# Designing a minibinder against a flavodoxin-like domain

The target is a flavodoxin-like fold domain-containing protein from an unclassified Rhodopirellula. The site is an exposed β-strand, its neighbouring strands and the helices on either side.

Target sequence: MISSNRRPNEVKSYSTLAGIPFYNFGMPSGFKAYVDQIVRVGRTFDFHPDDPDSAYTPLVRGKRLIAVISRGDGGYGPGGRNEPLNHLDPHLRTVFSFIGVEQVEIVAAENDEHGGTALADSLDSARRRLLRLAGGRSVCRSEHG

Starting binder, 64 residues: PSRYIATVVYERPDGTIVVRRREVEIDDPVEILLDIMVDPRDAALLSPPPPGSRLVAVFLRKED

The predicted pose of the binder on its target:
């Protein structure tokens, strides 16, 4: 058996990868405004107020959202010291589930305000989780199969 | 590298939002996203921000 050293594309075509800054314990006002535009029209669209030809384009439909949340402080994840203050993650899950996203996965990149090894460790952990979620498993060299 | 549709959402100082959609080729979408999450100014590589605006969200969806 000959194994391939080539790596598959880590983000599958049915997944959307997102990055959302965590500013103040909850959904930032600008992000909330964006969400309200999407929900008001009843669809998961990109909102393009400056481009009338493509003002609304579906972001995600019946697929998976993998959201990376950047946070200045840490401990906002399950079991963490600040979990009770995390009002963004539950709100994201509710909104995207309501508009039809089948699976919402949240990955945190914390300690941005602390920098140094705390940030580096958080980024390494986020990277490992993202690679696992995006790829799931190794693809053999035979994409011809 | 693969082709992605990048949607970049900015908020102006007056609270209005700007949503930009671009087709981009990305070799490593996880790394570019993590770079942006550490330094939101890197989102300009996907779409230049309006003056004084801040990043609200980035979405990357593989185009196929």
């Amino acid at each position: 058996m000959i194994s391939s050293n080539r790596r598959p594309n880590e983000v599958k075509s049915y997944s959307t990868l997102a990055g959302i800054p965590f500013y103040n314990f909850g959904m930032p006002s600008g992000f909330k405004a964006y969400v309200d535009q999407i929900v008001r029209v009843g669809r998961t669209f990109d909102f393009h107020p400056d481009d009338p030809d493509s003002a609304y384009t579906p972001l995600v439909r019946g697929k998976r959202l993998i959201a990376v949340i950047s946070r200045g402080d840490g401990g906002y994840g399950p079991g963490g010291r600040n979990e009770p203050l995390n009002h963004l993650d539950p709100h994201l899950r509710t909104v995207f589930s309501f508009i039809g996203v089948e699976q919402v996965e949240i990955v945190a990149a914390e300690n941005d305000e602390h920098g140094g090894t705390a940030l580096a460790d958080s980024l390494d952990s986020a990277r490992r989780r993202l690679l696992r979620l995006a790829g799931g498993r190794s693809v053999c060299r035979s994409e011809h199969g | 590298p693969s082709r992605y549709i990048a949607t970049v959402v900015y908020e102006r100082p007056d609270g209005t939002i700007v949503v930009r959609r671009r087709e981009v080729e990305i070799d490593d979408p996880v790394e570019i996203l993590l770079d942006i999450m550490v330094d939101p100014r890197d989102a300009a590589l996907l779409s230049p921000p309006p003056p004084g605006s801040r990043l609200v969200a980035v979405f990357l969806r593989k185009e196929d």

All structures and outcomes here are computed, with each edit's effect inferred from a modelled complex and never measured.

The binder's strand 3 pairs with the target's exposed strand, V58 and L60 making backbone hydrogen bonds to target G19 and L17. Binder helix 1 lies against target V68, L123, R127 and L130, while strands 1 and 2 meet target G30 and Y34. Each variant is built on, and compared with, the best design so far, called the parent. Edits always refer to the binder.

## Helix 1 and the binder's sheet

Q: What is the predicted binding verdict on L33Y?

A: Very unfavorable, with much weaker binding predicted. L33, in helix 1, packs against target L17, A18, G19 and V68. With tyrosine there, the complex cannot be modelled with confidence. A rigid ring with a polar hydroxyl probably fits this nonpolar patch poorly.

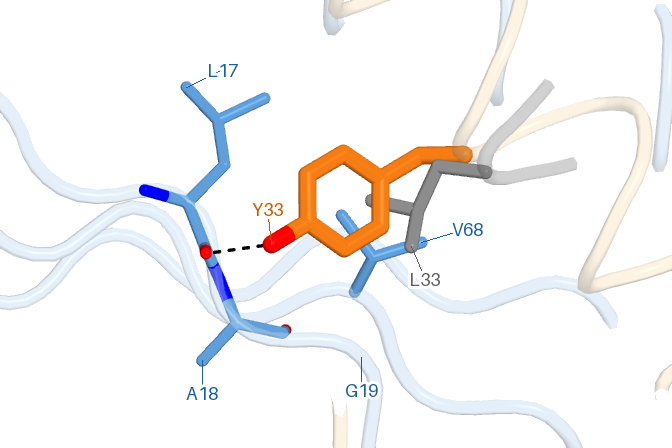
L33Y near target L17, A18, G19 and V68, with the old side chain gray, the new one orange and target residues blue. In every panel, a dashed line is a polar contact in that particular model; the description keeps to bonds found in a majority of the models.

Q: How does V9A+L33F+R61S compare with the parent in predicted affinity?

A: It falls far short, again without a reliable pose. In the parent, V9 in strand 1 rests on target Y34, while R61 in strand 3 only grazes the target. Phenylalanine at 33 is a suspect, given the tyrosine result, but the edits are not separated.

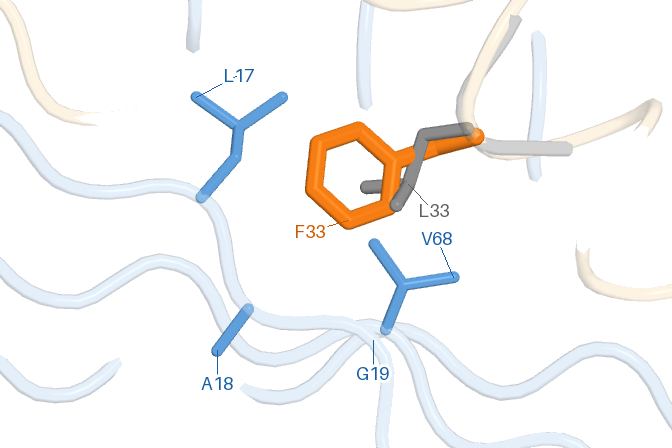
L33F near target L17, A18, G19 and V68.

Q: What verdict do the predictions give V18A?

A: Favorable; predicted binding goes up, and this variant becomes the parent. Neither residue at this strand 2 position holds a steady target contact. Elsewhere, binder V56 gains target P28 and binder F59 gains target F31, while binder D64 loses its hydrogen bond to target S13. The benefit seems indirect, perhaps from how the sheet settles.

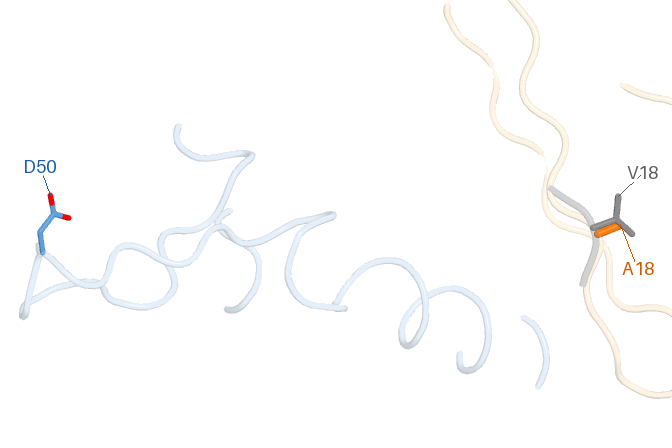
V18A, shown with target D50.

## The start of strand 3

Q: Is R54E predicted to be the better binder?

A: No, it is predicted worse. R54 lies against target Y23, and glutamate loses that contact. The hydrogen bonds from binder L55 to target Y23 and from binder E11 to target S29 also go. Arginine's long, positive side chain likely suits an aromatic ring better than a short acid does.

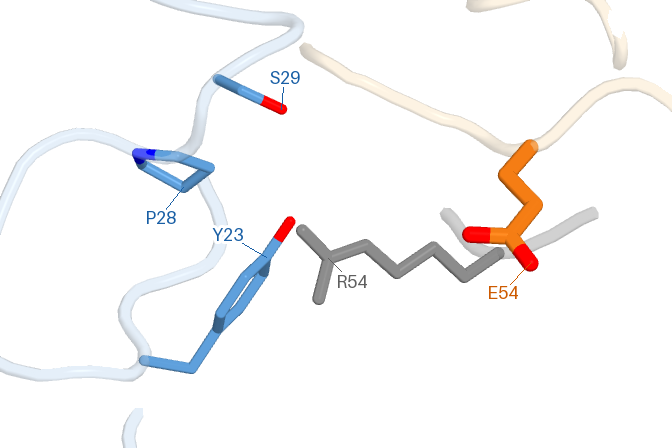
R54E near target Y23, P28 and S29.

Q: Does V56I lose predicted affinity?

A: Yes, predicted affinity drops. V56 fits against target P28, G30 and F31, and isoleucine keeps only G30 and F31. Binder R61 also comes close to the target's own R61, a pairing of like charges. The extra carbon may nudge the strand out of its seat.

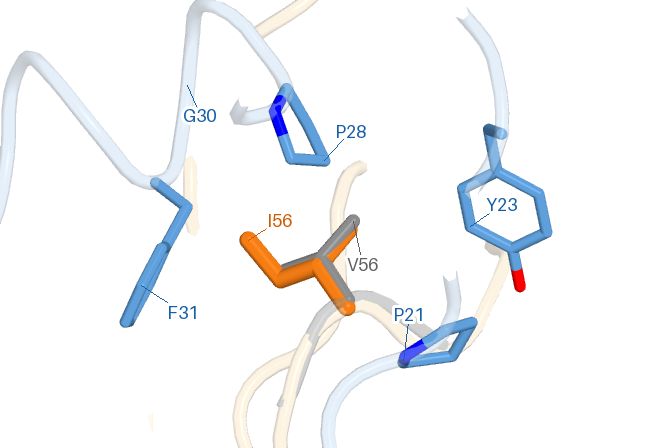
V56I near target Y23, P28, G30 and F31.

## Around the edges of the interface

Q: What is the predicted binding verdict on P29V+I32L+K62R?

A: Favorable, with stronger binding predicted, so all three edits join V18A in the parent. In helix 1, V29 touches target L17 as proline did, and position 32 still has no steady target contact. R62, in strand 3, forms a salt bridge with target E10, where lysine only brushed target S15. Binder M37 also gains target P21. This variant alone cannot assign the credit.

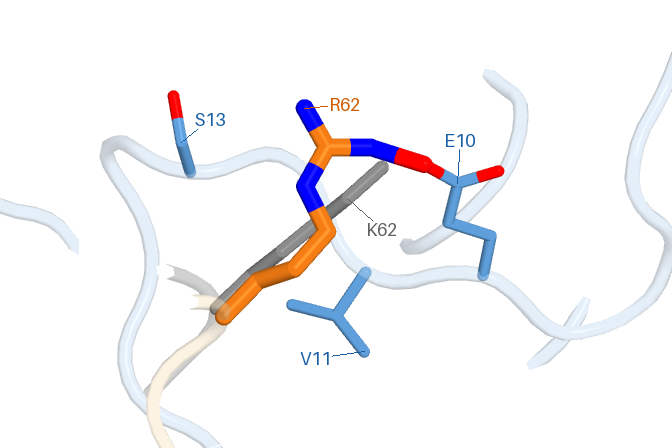
K62R near target E10, V11 and S13.

Q: How does R54E compare with this new parent in predicted affinity?

A: It falls short. Position 54 again lets go of target Y23, and binder E11, I17 and V56 lose packing against target G30, Y34 and P28, respectively. The repeat suggests that R54 helps seat this whole side of the binder.

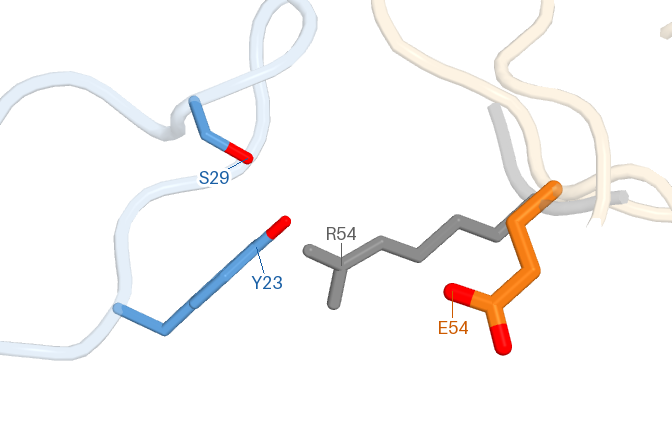
R54E near target Y23 and S29.

Q: What verdict do the predictions give Y4F+I17A+L34K?

A: Very unfavorable; predicted binding falls sharply and the pose shifts. Y4 in strand 1 had little contact to lose. In strand 2, I17 covered target G30, A33 and Y34, but alanine reaches only Y34. In helix 1, L34 packed against target R127 and L130, whereas lysine moves to target L123. Lost nonpolar packing and a positive charge near target R127 may both contribute.

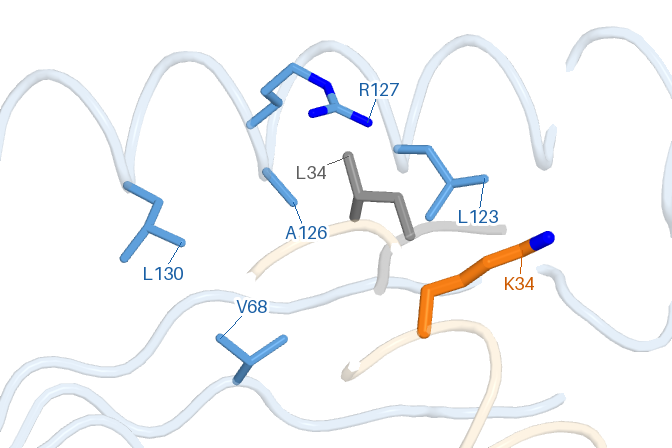
L34K near target L123, A126, R127 and L130.

Q: Is I17L+A57G+R62P predicted to be the better binder?

A: No, it is predicted comparable, and the parent stays. Leucine at 17 keeps isoleucine's contacts with target G30, A33 and Y34. Glycine at 57, in strand 3, gives up most of the packing on target F31, and proline at 62 drops the salt bridge to target E10. Neither interaction looks essential, though the edits could offset one another.

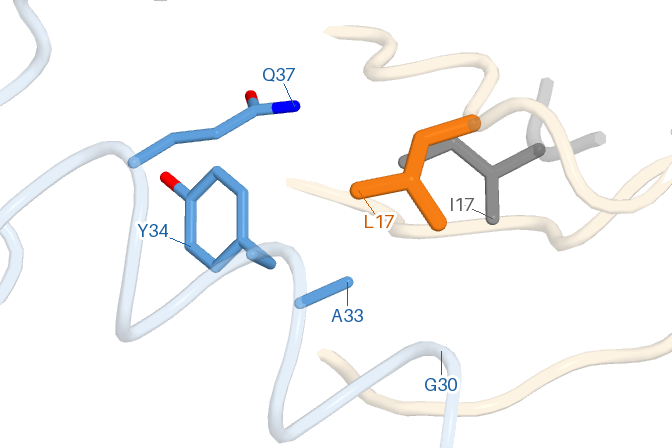
I17L near target G30, A33, Y34 and Q37.

Q: Does E11Q+D42A+R54E lose predicted affinity?

A: Yes, predicted affinity is lost. E11, in strand 1, hydrogen bonds to target S29 and packs against target G30, while glutamine scarcely reaches either. Position 42, in helix 2, has no steady target contact. R54E again leaves target Y23 and is harmful alone, so the other edits need not be responsible.

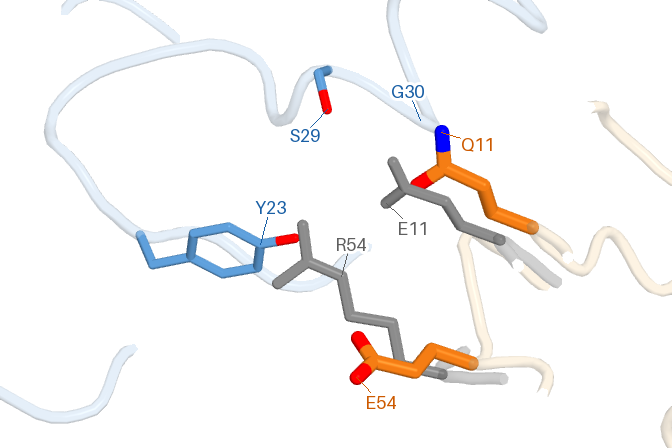
E11Q and R54E near target Y23, S29 and G30.

Q: What is the predicted binding verdict on R62K?

A: Indifferent, with no real change predicted, so R62 stays. Lysine loses the salt bridge to target E10 at no apparent cost, as can happen with ion pairs exposed to water. The earlier gain therefore more likely comes from P29V, I32L or both.

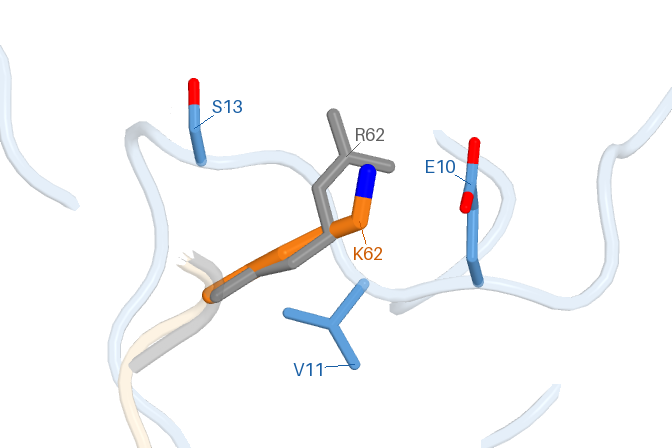
R62K near target E10, V11 and S13.

## Helix 1 and strand 3 across the site

Q: How does E11Q+L33I+S47A compare with the parent in predicted affinity?

A: It falls far short. Glutamine at 11 trades the hydrogen bond to target S29 for one to the backbone of target G30. Isoleucine at 33 keeps target L17, A18 and V68 and adds G19, and loop position 47 has no steady target contact. Binder M37, V56 and F59 lose target P21, P28 and F31, respectively, but the contacts do not single out a cause.

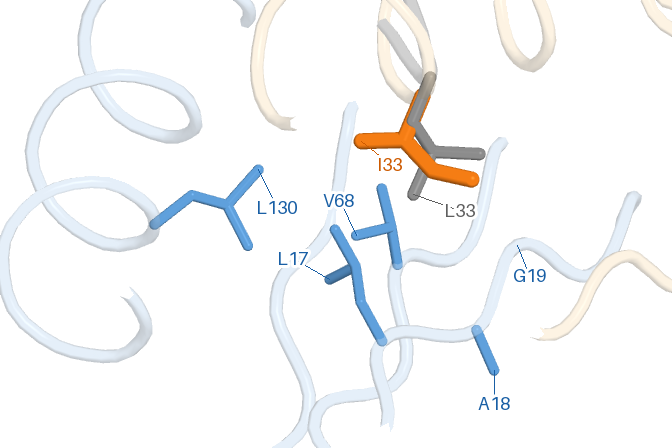
L33I near target L17, A18, G19 and V68.

Q: What verdict do the predictions give V29P+L33A+V56I?

A: Very unfavorable; predicted binding goes far down. Proline at 29 only skims target L17, which valine packed against. Alanine at 33 keeps target L17 but loses A18 and V68, probably leaving a gap. V56I again loses target P28. All three thin the packing, and their shares are unknown.

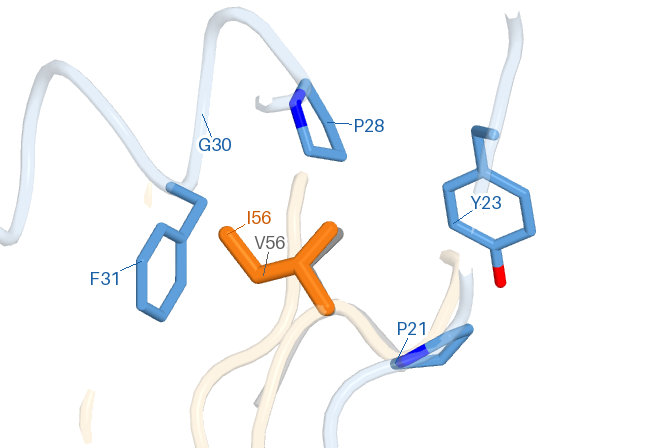
V56I near target Y23, P28, G30 and F31.

Q: Is V30G+V38I+F59L predicted to be the better binder?

A: No, it is predicted comparable and is not kept. In helix 1, glycine at 30 nearly loses target L130, while isoleucine at 38 keeps target L123. In strand 3, leucine at 59 retains target T16, A18 and Y34 but gives up F31 and F96. New contacts, including a backbone hydrogen bond between binder M37 and target S70, may compensate.

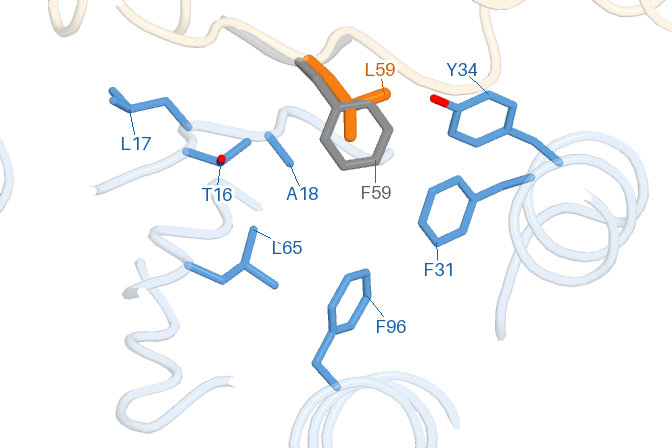
F59L near target T16, A18, F31, Y34 and F96.

Q: Does L55M+V56W+V58F lose predicted affinity?

A: Yes, predicted affinity declines. Methionine at 55 loses leucine's faint contact with target P21 and Y23. Tryptophan at 56 gains target Y23 but leaves F31. Phenylalanine at 58 keeps the backbone bond to target G19 and adds packing on A18 and G19. However, binder E11 loses target S29 and G30, so the added bulk in strand 3 may displace its neighbours.

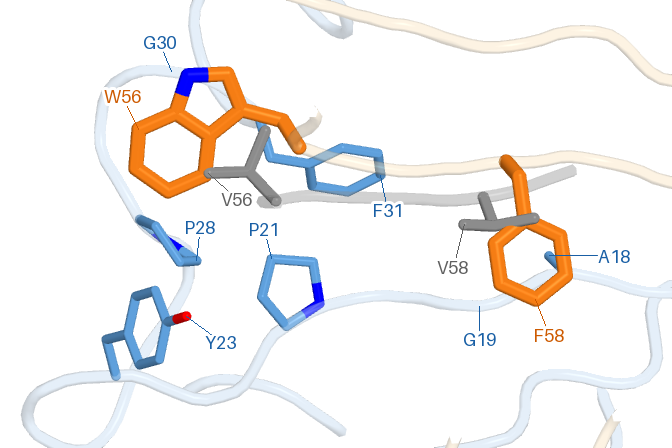
V56W and V58F near target A18, G19, Y23, P28, G30 and F31.

## Side chains facing the target's sheet

Q: What is the predicted binding verdict on E31Y+M37Q+F59K?

A: Very unfavorable, with much weaker binding predicted and no trustworthy pose. In the parent's helix 1, E31 forms a salt bridge with target R127, and M37 lies across target G19, I20, P21, V68 and S70. F59 sits among target T16, A18, F31, Y34 and F96. The edits remove an ion pair and put polar or charged groups on mostly nonpolar surfaces, any of which could matter.

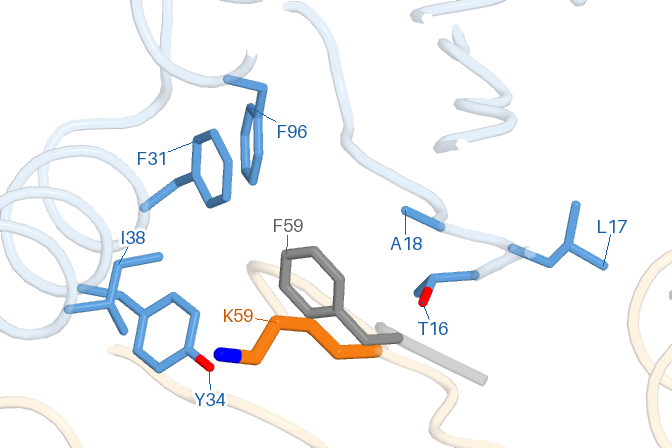
F59K, with the variant laid onto the parent's pose, near target A18, F31, Y34 and F96.

Q: How does M37N compare with the parent in predicted affinity?

A: It falls far short. Asparagine hydrogen bonds to target S70 but abandons target G19, I20, P21 and V68. Binder E11 and R54 lose their contacts too. The new hydrogen bonding apparently cannot replace the broad coverage of a long, flexible, nonpolar methionine.

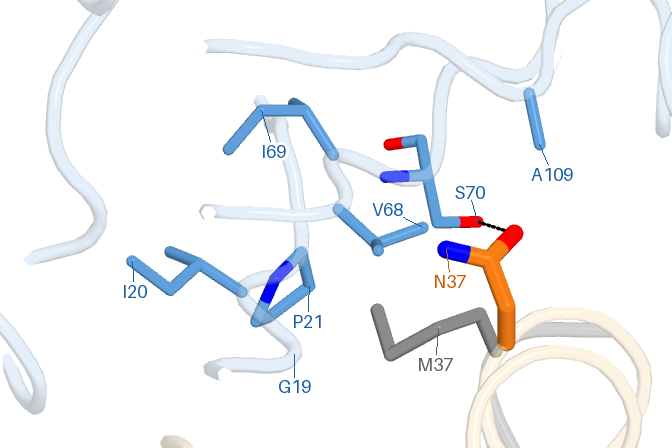
M37N near target G19, I20, P21, V68 and S70.

Q: What verdict do the predictions give L33W+V38I+L60Y?

A: Very unfavorable; predicted binding drops steeply, and the binder cannot be placed with confidence. V38I was tolerated in an earlier combination. L60 bonds to target L17 through its backbone, which tyrosine could in principle also do. Tryptophan at 33 is the likeliest cause, in line with the other aromatics there, but it is not isolated.

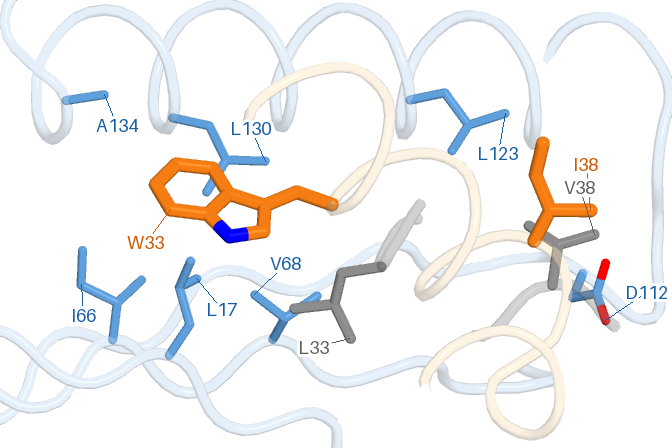
L33W and V38I near target L17, V68, L123 and L130.

Q: Is L33I predicted to be the better binder?

A: No, it is predicted comparable, so leucine stays. Isoleucine keeps target L17, A18 and V68 and adds G19, suggesting that the patch accepts either aliphatic shape at this size. The large loss with E11Q+L33I+S47A must therefore involve E11Q, S47A or an interplay among the edits.

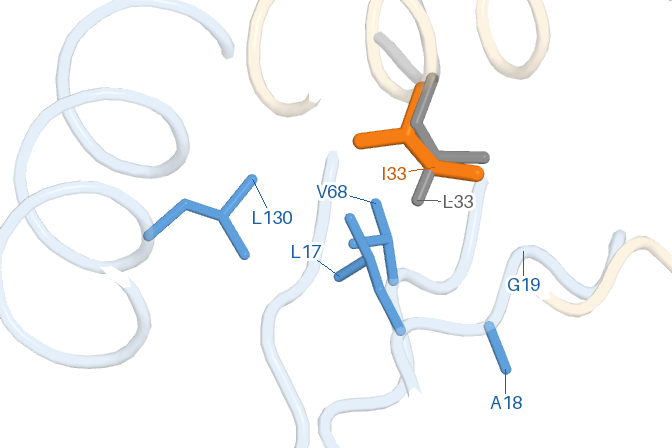
L33I near target L17, A18, G19 and V68.

## What this target wants

The best design carries V18A+P29V+I32L+K62R. It is predicted to bind far better than the start, with a confidently modelled interface.

Final sequence: PSRYIATVVYERPDGTIAVRRREVEIDDVVELLLDIMVDPRDAALLSPPPPGSRLVAVFLRRED

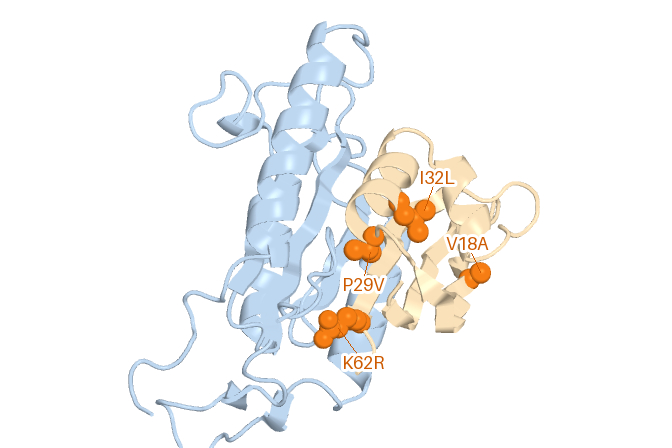
The whole final complex, with the target pale blue, the binder pale orange and the side chains that differ from the start as orange spheres.

The predictions favor a binder that pairs with the target's exposed strand through the backbone of positions 58 and 60, with fitted nonpolar side chains on both sides. In helix 1, they favor leucine or isoleucine at 33, against target L17, A18 and V68, and methionine at 37, across target G19, I20, P21 and V68. In strand 3, they favor valine at 56, by target P28, G30 and F31, and arginine at 54, on target Y23. Alanine at 18 helps without steady contact, and V29 and L32 are best kept together.

Evidence from combined edits also supports isoleucine or leucine at 17, leucine at 34, phenylalanine or leucine at 59, and glutamates at 11 and 31, facing target S29 and R127. The salt bridge at 62 appears optional.

The predictions disfavor aromatic rings and probably alanine at 33, a short polar residue at 37, glutamate at 54 and extra bulk at 56. On this site, preserving close nonpolar packing seems to matter more than adding a hydrogen bond or an ion pair.